Side-chain swaps in a nanobody against elongation factor 1-beta

The starting design is a 115-residue nanobody that sits against the beta strands of elongation factor 1-beta from Nitrososphaerota.

Target sequence: MARVLLAVRIMPQDTETDLDALTSELRERLPQGFKLLSVNREAVAFGLMSLVAWFSVPEEEGVTERMESYLSSVKGIGEFNVEAMSRTSD

Starting nanobody: QLQLVESGGGLVQAGGSMRLSCAASRNIVNFIMGWHRQAPGKQRELVAKIFLSLTQYADSVKGRFTISRDNTKNTVYLQMNSLKVEDTAVYYCAAEDTDGGPTYWGQGTQVTVSS

In silico complex, binder last:
């Protein structure tokens, strides 16, 4: 029942990265127990676009490591940062 | 099926404030609720969205706009302060199903900011 909501900003490797393909890869590699709630594009600067992805993940030991491993496995990601975190209070 | 009806739009002078409302036909607890806008000749863009405690805002509206929701009234609000002429657009309410269902859209409400 306990879940953590994460807002993650995902910077592509470069301006040539196909953001549609990146989004598809995020969905395909999603670990068991993770939900990808939403993905939106956001302009960063100088023609560079980023993705902002909202995840729901279980509140458990090692979940941060699982998120990092998952995102590191997705081709085309240059950097990612968790910009917001919140526990559900069901 | 989820129906969304926007209200609260109209004409306002630059620097003014306006509050948009979006009434949903049923419970919205499990939906990501949001506002998008489309100015003439431009693509529709995200303005703000909210789910539980998470919010996201377009950079162009941060600090000026606030999204909120009242789940007991199945209603989402957009408080718009310090309005600028470039905020002129049709504003659409959206509900994204967190369980992979379709996204629902309202019909839109016009906001016009005069100088």

Every structure and binding outcome described here comes from computational prediction, and none was measured. Residues are numbered sequentially along each chain, without an antibody scheme.

CDR2 makes most of the contact. Its Phe51, Leu52 and Leu54 together cover a hydrophobic patch of target Leu5, Leu37 and Trp54, while its Lys49 and Ser53 hydrogen-bond to target Ser38 and Ser86, respectively. Binder Gln56 lies against target Val52 and Trp54. Ile32 of CDR1 and Thr98 of CDR3 both meet target Leu37, and binder Asp99 forms a salt bridge with target Lys35. Each step is made on the parent sequence, meaning the best design so far, and is compared with it.

The first swap, K49M, ranks far worse. Binder Lys49 rests against target Trp54 as well as bonding to Ser38, whereas the methionine variant has no reliable pose. Methionine keeps a long, flexible chain but lacks the amino group, which suggests that the polar tip matters.

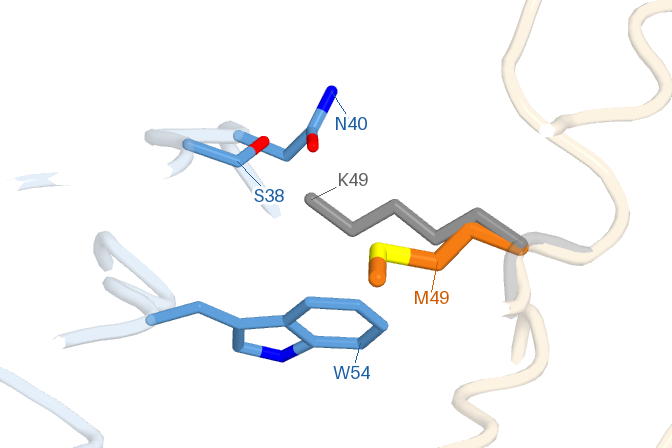
K49M is overlaid on the parent pose, with the old side chain gray, the new one orange, and target Ser38, Asn40 and Trp54 blue. Each close-up shows one of several predicted models, with close polar atoms joined by dashes; only those that persist from model to model count as bonds in the text.

K49L is predicted to bind far more weakly, and the nanobody cannot be placed with confidence. Leucine could in principle lie against target Trp54, but its side chain offers no hydrogen bond to Ser38.

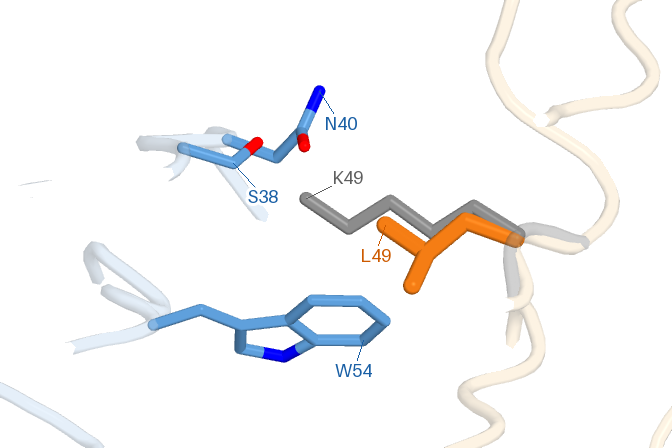
K49L is laid onto the parent pose beside target Ser38, Asn40 and Trp54.

K49Y also underperforms badly in silico, again without a dependable pose. Tyrosine can donate a hydrogen bond, but its rigid, uncharged ring probably cannot reproduce the way lysine reaches target Ser38.

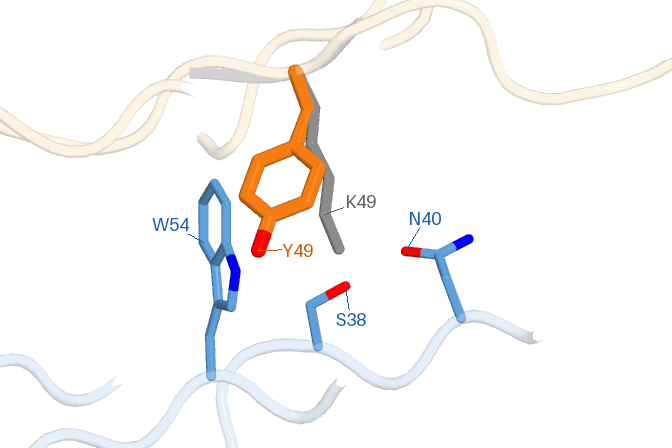
K49Y is superimposed on the parent pose near target Ser38, Asn40 and Trp54.

The step I32H+T55V ranks far worse. In the parent sequence, Ile32 leans on target Leu37, while Thr55 of CDR2 only grazes target Trp54. A more polar histidine may suit the leucine poorly, but the variant's placement is uncertain and the swaps cannot be separated.

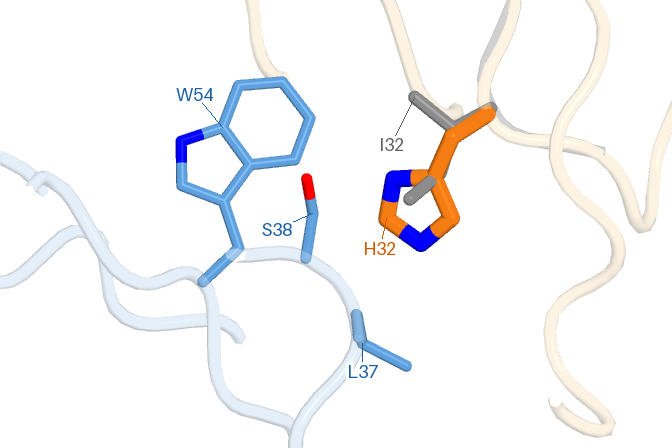
I32H appears on the parent pose with target Leu37, Ser38 and Trp54.

With I32F+D99W, predicted binding is much weaker. Phenylalanine puts a larger ring where the binder met target Leu37, and tryptophan removes the charge that paired with target Lys35. No trustworthy complex emerges, so crowding and the missing salt bridge both remain possible causes.

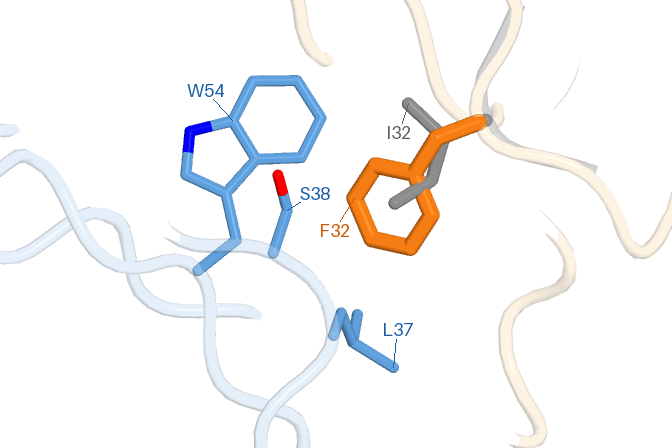
I32F is overlaid on the parent pose among target Leu37, Ser38 and Trp54.

L54R+T98S ranks worse and leaves the pose unresolved. Binder Leu54 had nestled against target Leu5 and Trp54, an oily setting that probably disfavors charged arginine. Serine also takes a methyl group from the binder residue beside target Leu37, so arginine cannot be singled out.

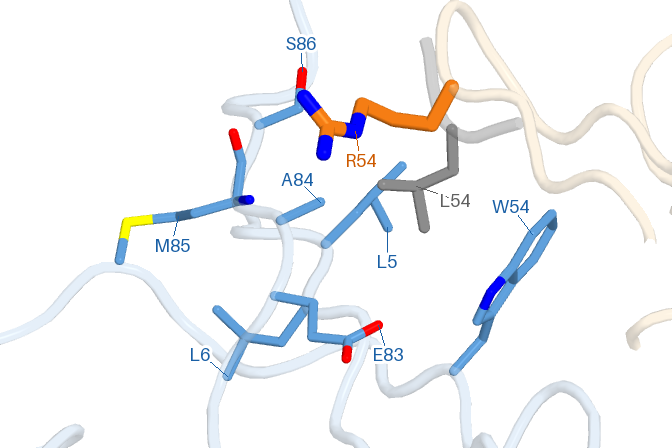
L54R is set on the parent pose near target Leu5, Trp54, Ala84, Met85 and Ser86.

S53D+L54K underperforms by a wide margin in silico. These swaps put charges at both the binder serine that bonded to target Ser86 and the leucine that met target Leu5 and Trp54. Stripping water from those charges may be costly, though there is no reliable pose to check. The starting design remains the parent sequence.

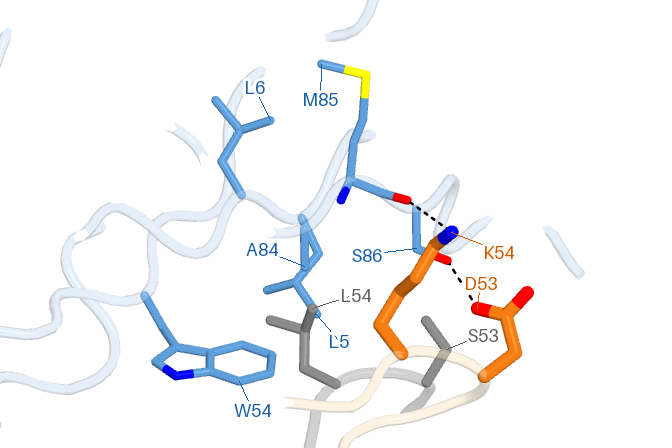
S53D+L54K is shown with target Leu5, Trp54, Ala84, Met85 and Ser86.

S53G ranks better and becomes the parent sequence. The binder gives up its serine hydrogen bond to target Ser86, which glycine hardly reaches, but neighboring binder Leu54 gains packing against target Ala84, Met85 and Ser86. Glycine's small size and backbone freedom plausibly let the loop settle closer. A hydrogen bond can be worth trading for a neighbor's fit.

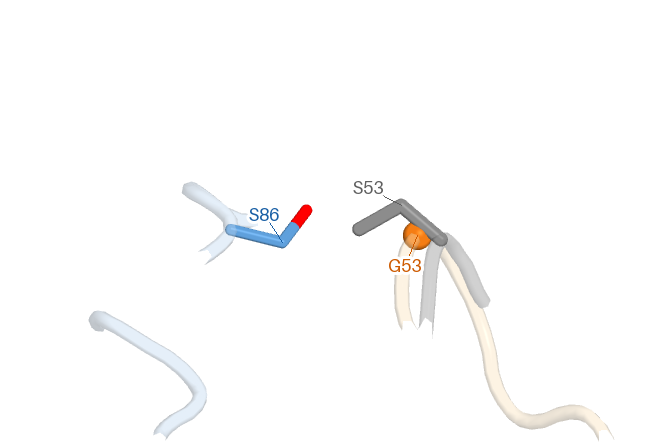
S53G is shown beside target Ser86.

T55A+T98V is predicted to bind more weakly. Binder Val98 adds target Leu5 to the Leu37 contact that threonine made, while Ala55 skims target Glu42 in place of Trp54. The pose shifts, bringing binder Asn30 to the backbone of target Ser89 and binder Leu52 to target Leu6 and Ala84. However, binder Leu54 leaves target Leu5 and Trp54, and binder Lys49 loses the bond it makes to target Asn40 in this parent. The losses appear to outweigh the gains.

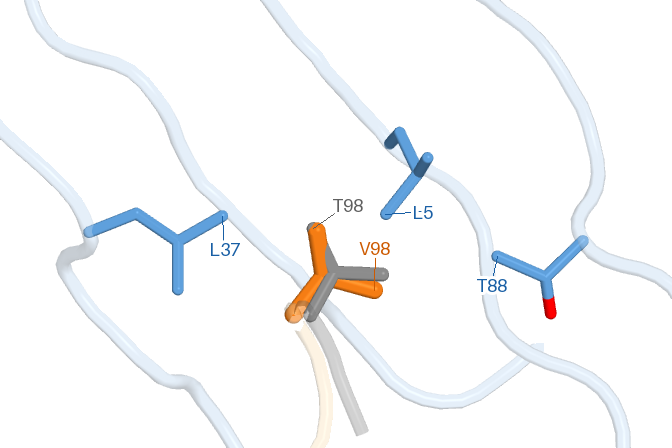
T98V is shown with target Leu5, Leu37 and Thr88, with the parent laid onto the new pose.

E96D+T98S ranks far worse, with no convincing placement. In the parent sequence, Glu96 of CDR3 hydrogen-bonds to target Ser38 and Thr98 touches target Leu37. Aspartate keeps the charge but may be too short for that bond, although this step does not isolate it.

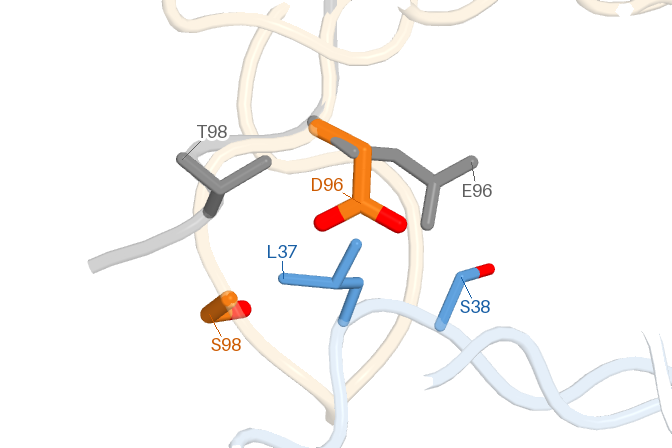
E96D+T98S is overlaid on the parent pose by target Leu37 and Ser38.

Q56D underperforms in silico. Binder Gln56 hydrogen-bonds to target Glu42 and lies against Val52 and Trp54. Aspartate keeps only the tryptophan contact and sets a negative charge near the glutamate, where repulsion is likely. Binder Leu54 also slips off target Met85.

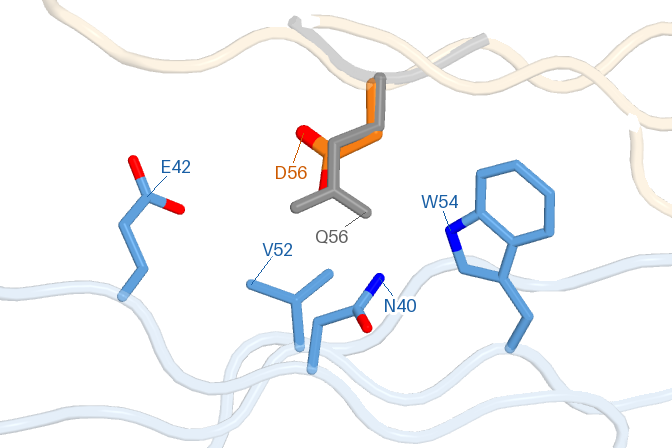
Q56D is shown among target Asn40, Glu42, Val52 and Trp54.

Weaker binding is also predicted for Q56L+T98S. Binder Leu56 still meets target Trp54 but loses Val52 and the bond to Glu42, and binder Ser98 scarcely reaches target Leu37. Binder Asp59 no longer sits near the like charge of target Glu42, but that relief is apparently insufficient.

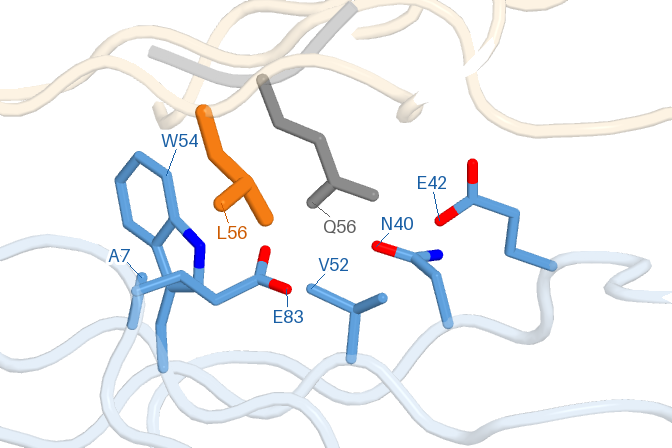
Q56L is shown with target Ala7, Asn40, Glu42, Val52 and Trp54.

F51Y+T98S outperforms the parent sequence in silico, and both swaps are carried forward. Binder Tyr51 covers target Leu5, Leu37 and Trp54 as phenylalanine did, while Ser98 largely lets go of target Leu37. Binder Gln56 gains a hydrogen bond to target Trp54, and binder Leu54 loses its packing on target Ser86. Tyrosine may help by adding polarity while preserving the aromatic face, but neither swap is tested alone. Serine at binder position 98 is at least tolerable here.

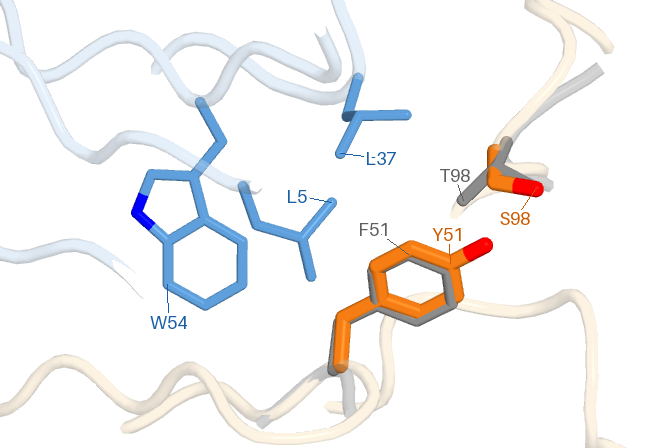
F51Y+T98S is shown against target Leu5, Leu37 and Trp54.

K49L+E96L ranks far worse and yields no credible pose. Both original binder side chains hydrogen-bond to target Ser38, and Lys49 also bonds to target Asn40. Leucine side chains can do neither, supporting the inference that this part of the target needs polar partners.

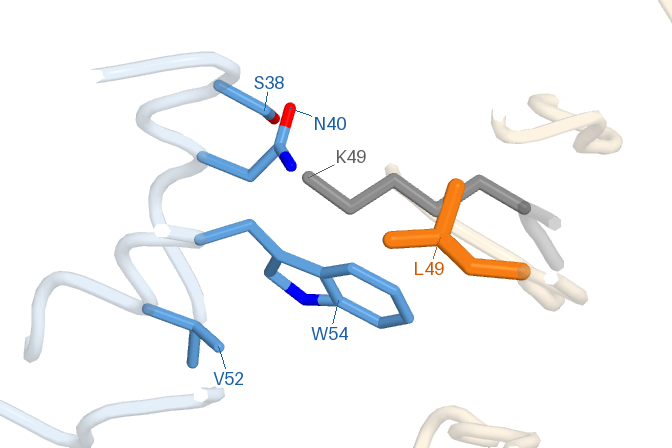
K49L is shown with target Ser38, Asn40, Val52 and Trp54.

For Q56T, predicted binding is far weaker. Binder Gln56 now bonds to target Asn40, Glu42 and Trp54, whereas threonine retains only packing against the tryptophan, probably because it is too short. The backbone of binder Asp59 gains a bond to target Glu42 and binder Leu54 regains target Ser86, but binder Lys62 approaches the like charge of target Arg9.

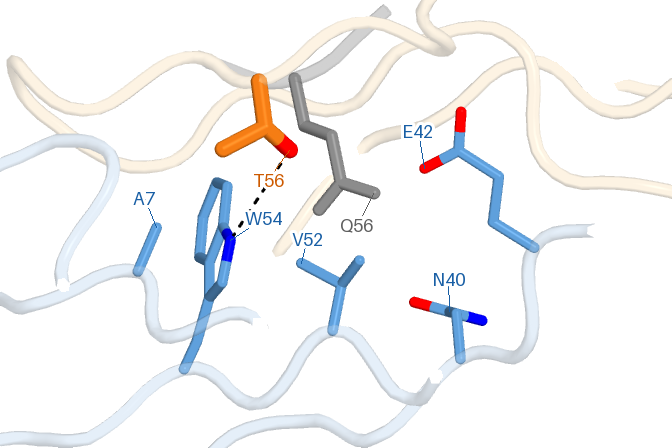
Q56T appears beside target Ala7, Asn40, Glu42, Val52 and Trp54.

I50E+T55L ranks better, giving a new parent sequence. Both CDR2 positions only brush target Trp54 before and after, with Leu55 also grazing target Ala84, so their own contacts do not explain the result. The effect may be indirect: binder Leu52 gains a backbone hydrogen bond to target Ser86, and binder Asp59 is no longer close to target Glu42.

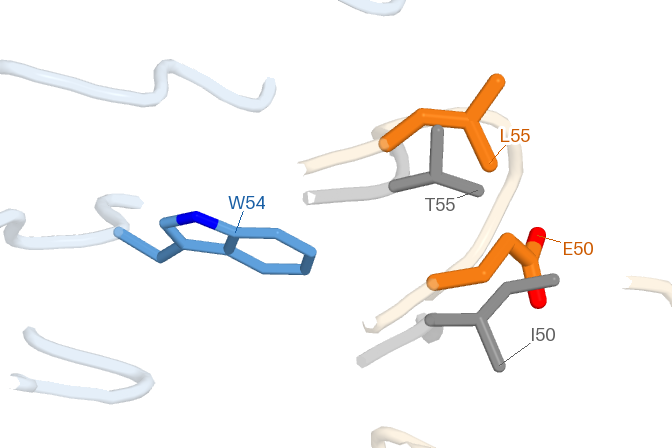
I50E+T55L is shown near target Trp54.

L52T+L54V falls far below the parent sequence in silico. Binder Leu52 had pressed against target Leu5 and Thr88 and bonded through its backbone to Ser86, but threonine only skims them. Binder Val54 keeps target Leu5 and Trp54 while losing Ala7, Ala84, Met85 and Ser86. At target Asn40, binder Leu46 gains contact and Gln56 loses its bond. The shorter side chains seem unable to cover this surface.

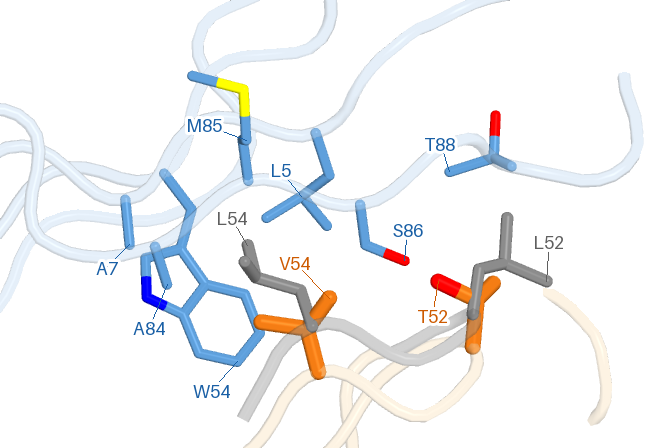
L52T+L54V is shown with target Leu5, Ala7, Trp54, Ala84, Met85, Ser86 and Thr88.

E50D+Q56H is predicted to bind much more weakly. Binder position 50 stays marginal, and His56 keeps glutamine's packing and its bond to target Glu42, but not those to Asn40 and Trp54. Binder Leu52 loses target Leu5 and Ser86, and binder Leu54 loses target Ala7. New framework contacts with target Asn40 and Arg41 apparently cannot compensate for a loosened CDR2.

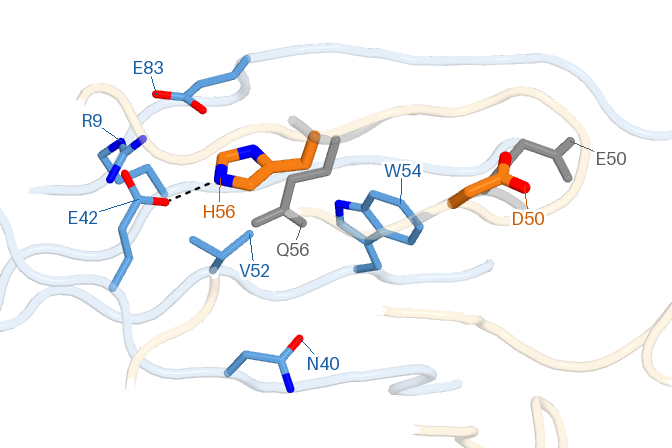
E50D+Q56H is shown among target Asn40, Glu42, Val52 and Trp54.

I32E+L55M ranks far worse, and its pose is uncertain. Binder Ile32 lies against target Leu37 and Trp54 in the parent sequence, whereas Leu55 is peripheral. Bringing a charge to that hydrophobic patch is the likelier cause, though methionine may contribute.

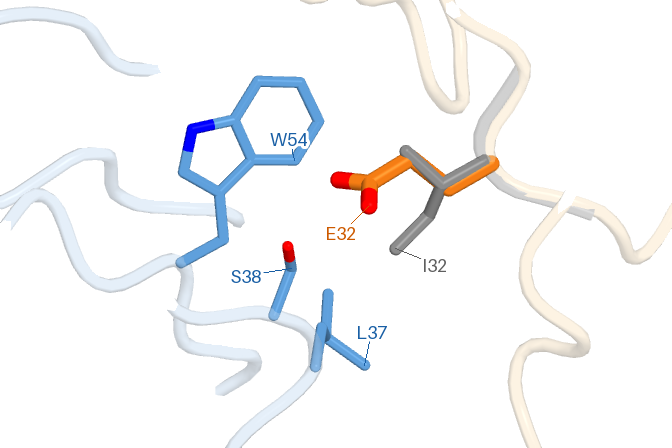
I32E is laid onto the parent pose with target Leu37, Ser38 and Trp54.

The best design in the series carries I50E+F51Y+S53G+T55L+T98S. It ranks far better than the start, and its interface is predicted with confidence.

Final nanobody: QLQLVESGGGLVQAGGSMRLSCAASRNIVNFIMGWHRQAPGKQRELVAKEYLGLLQYADSVKGRFTISRDNTKNTVYLQMNSLKVEDTAVYYCAAEDSDGGPTYWGQGTQVTVSS

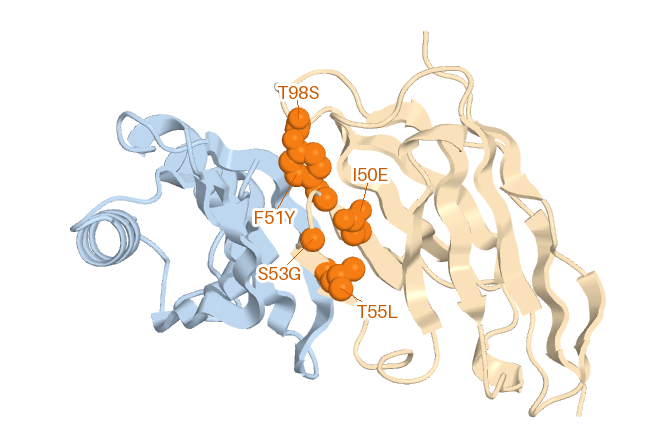
The whole final complex is shown with the target pale blue, the binder pale orange, and side chains that differ from the start as orange spheres.

Against this target, the predictions favor hydrophobic cover for Leu5, Leu37 and Trp54. The binder supplies it with isoleucine at 32, an aromatic ring at 51, and leucines at 52 and 54. Glycine at 53 appears to help binder Leu54 reach the target strand around Ala84 and Met85. Binder Tyr51 with Ser98, and Glu50 with Leu55, are supported only as pairs.

Beside that patch, the predictions favor long polar side chains: binder Lys49 for target Ser38 and Asn40, binder Glu96 for target Ser38, and binder Gln56 for target Asn40, Glu42 and Trp54. Binder Asp99 keeps its salt bridge with target Lys35. Single swaps argue most directly against replacing the binder's Lys49 or Gln56, including with an acid facing target Glu42. Combined swaps also suggest avoiding charge at binder positions 32 and 54, and shorter side chains at 52, 54 and 96.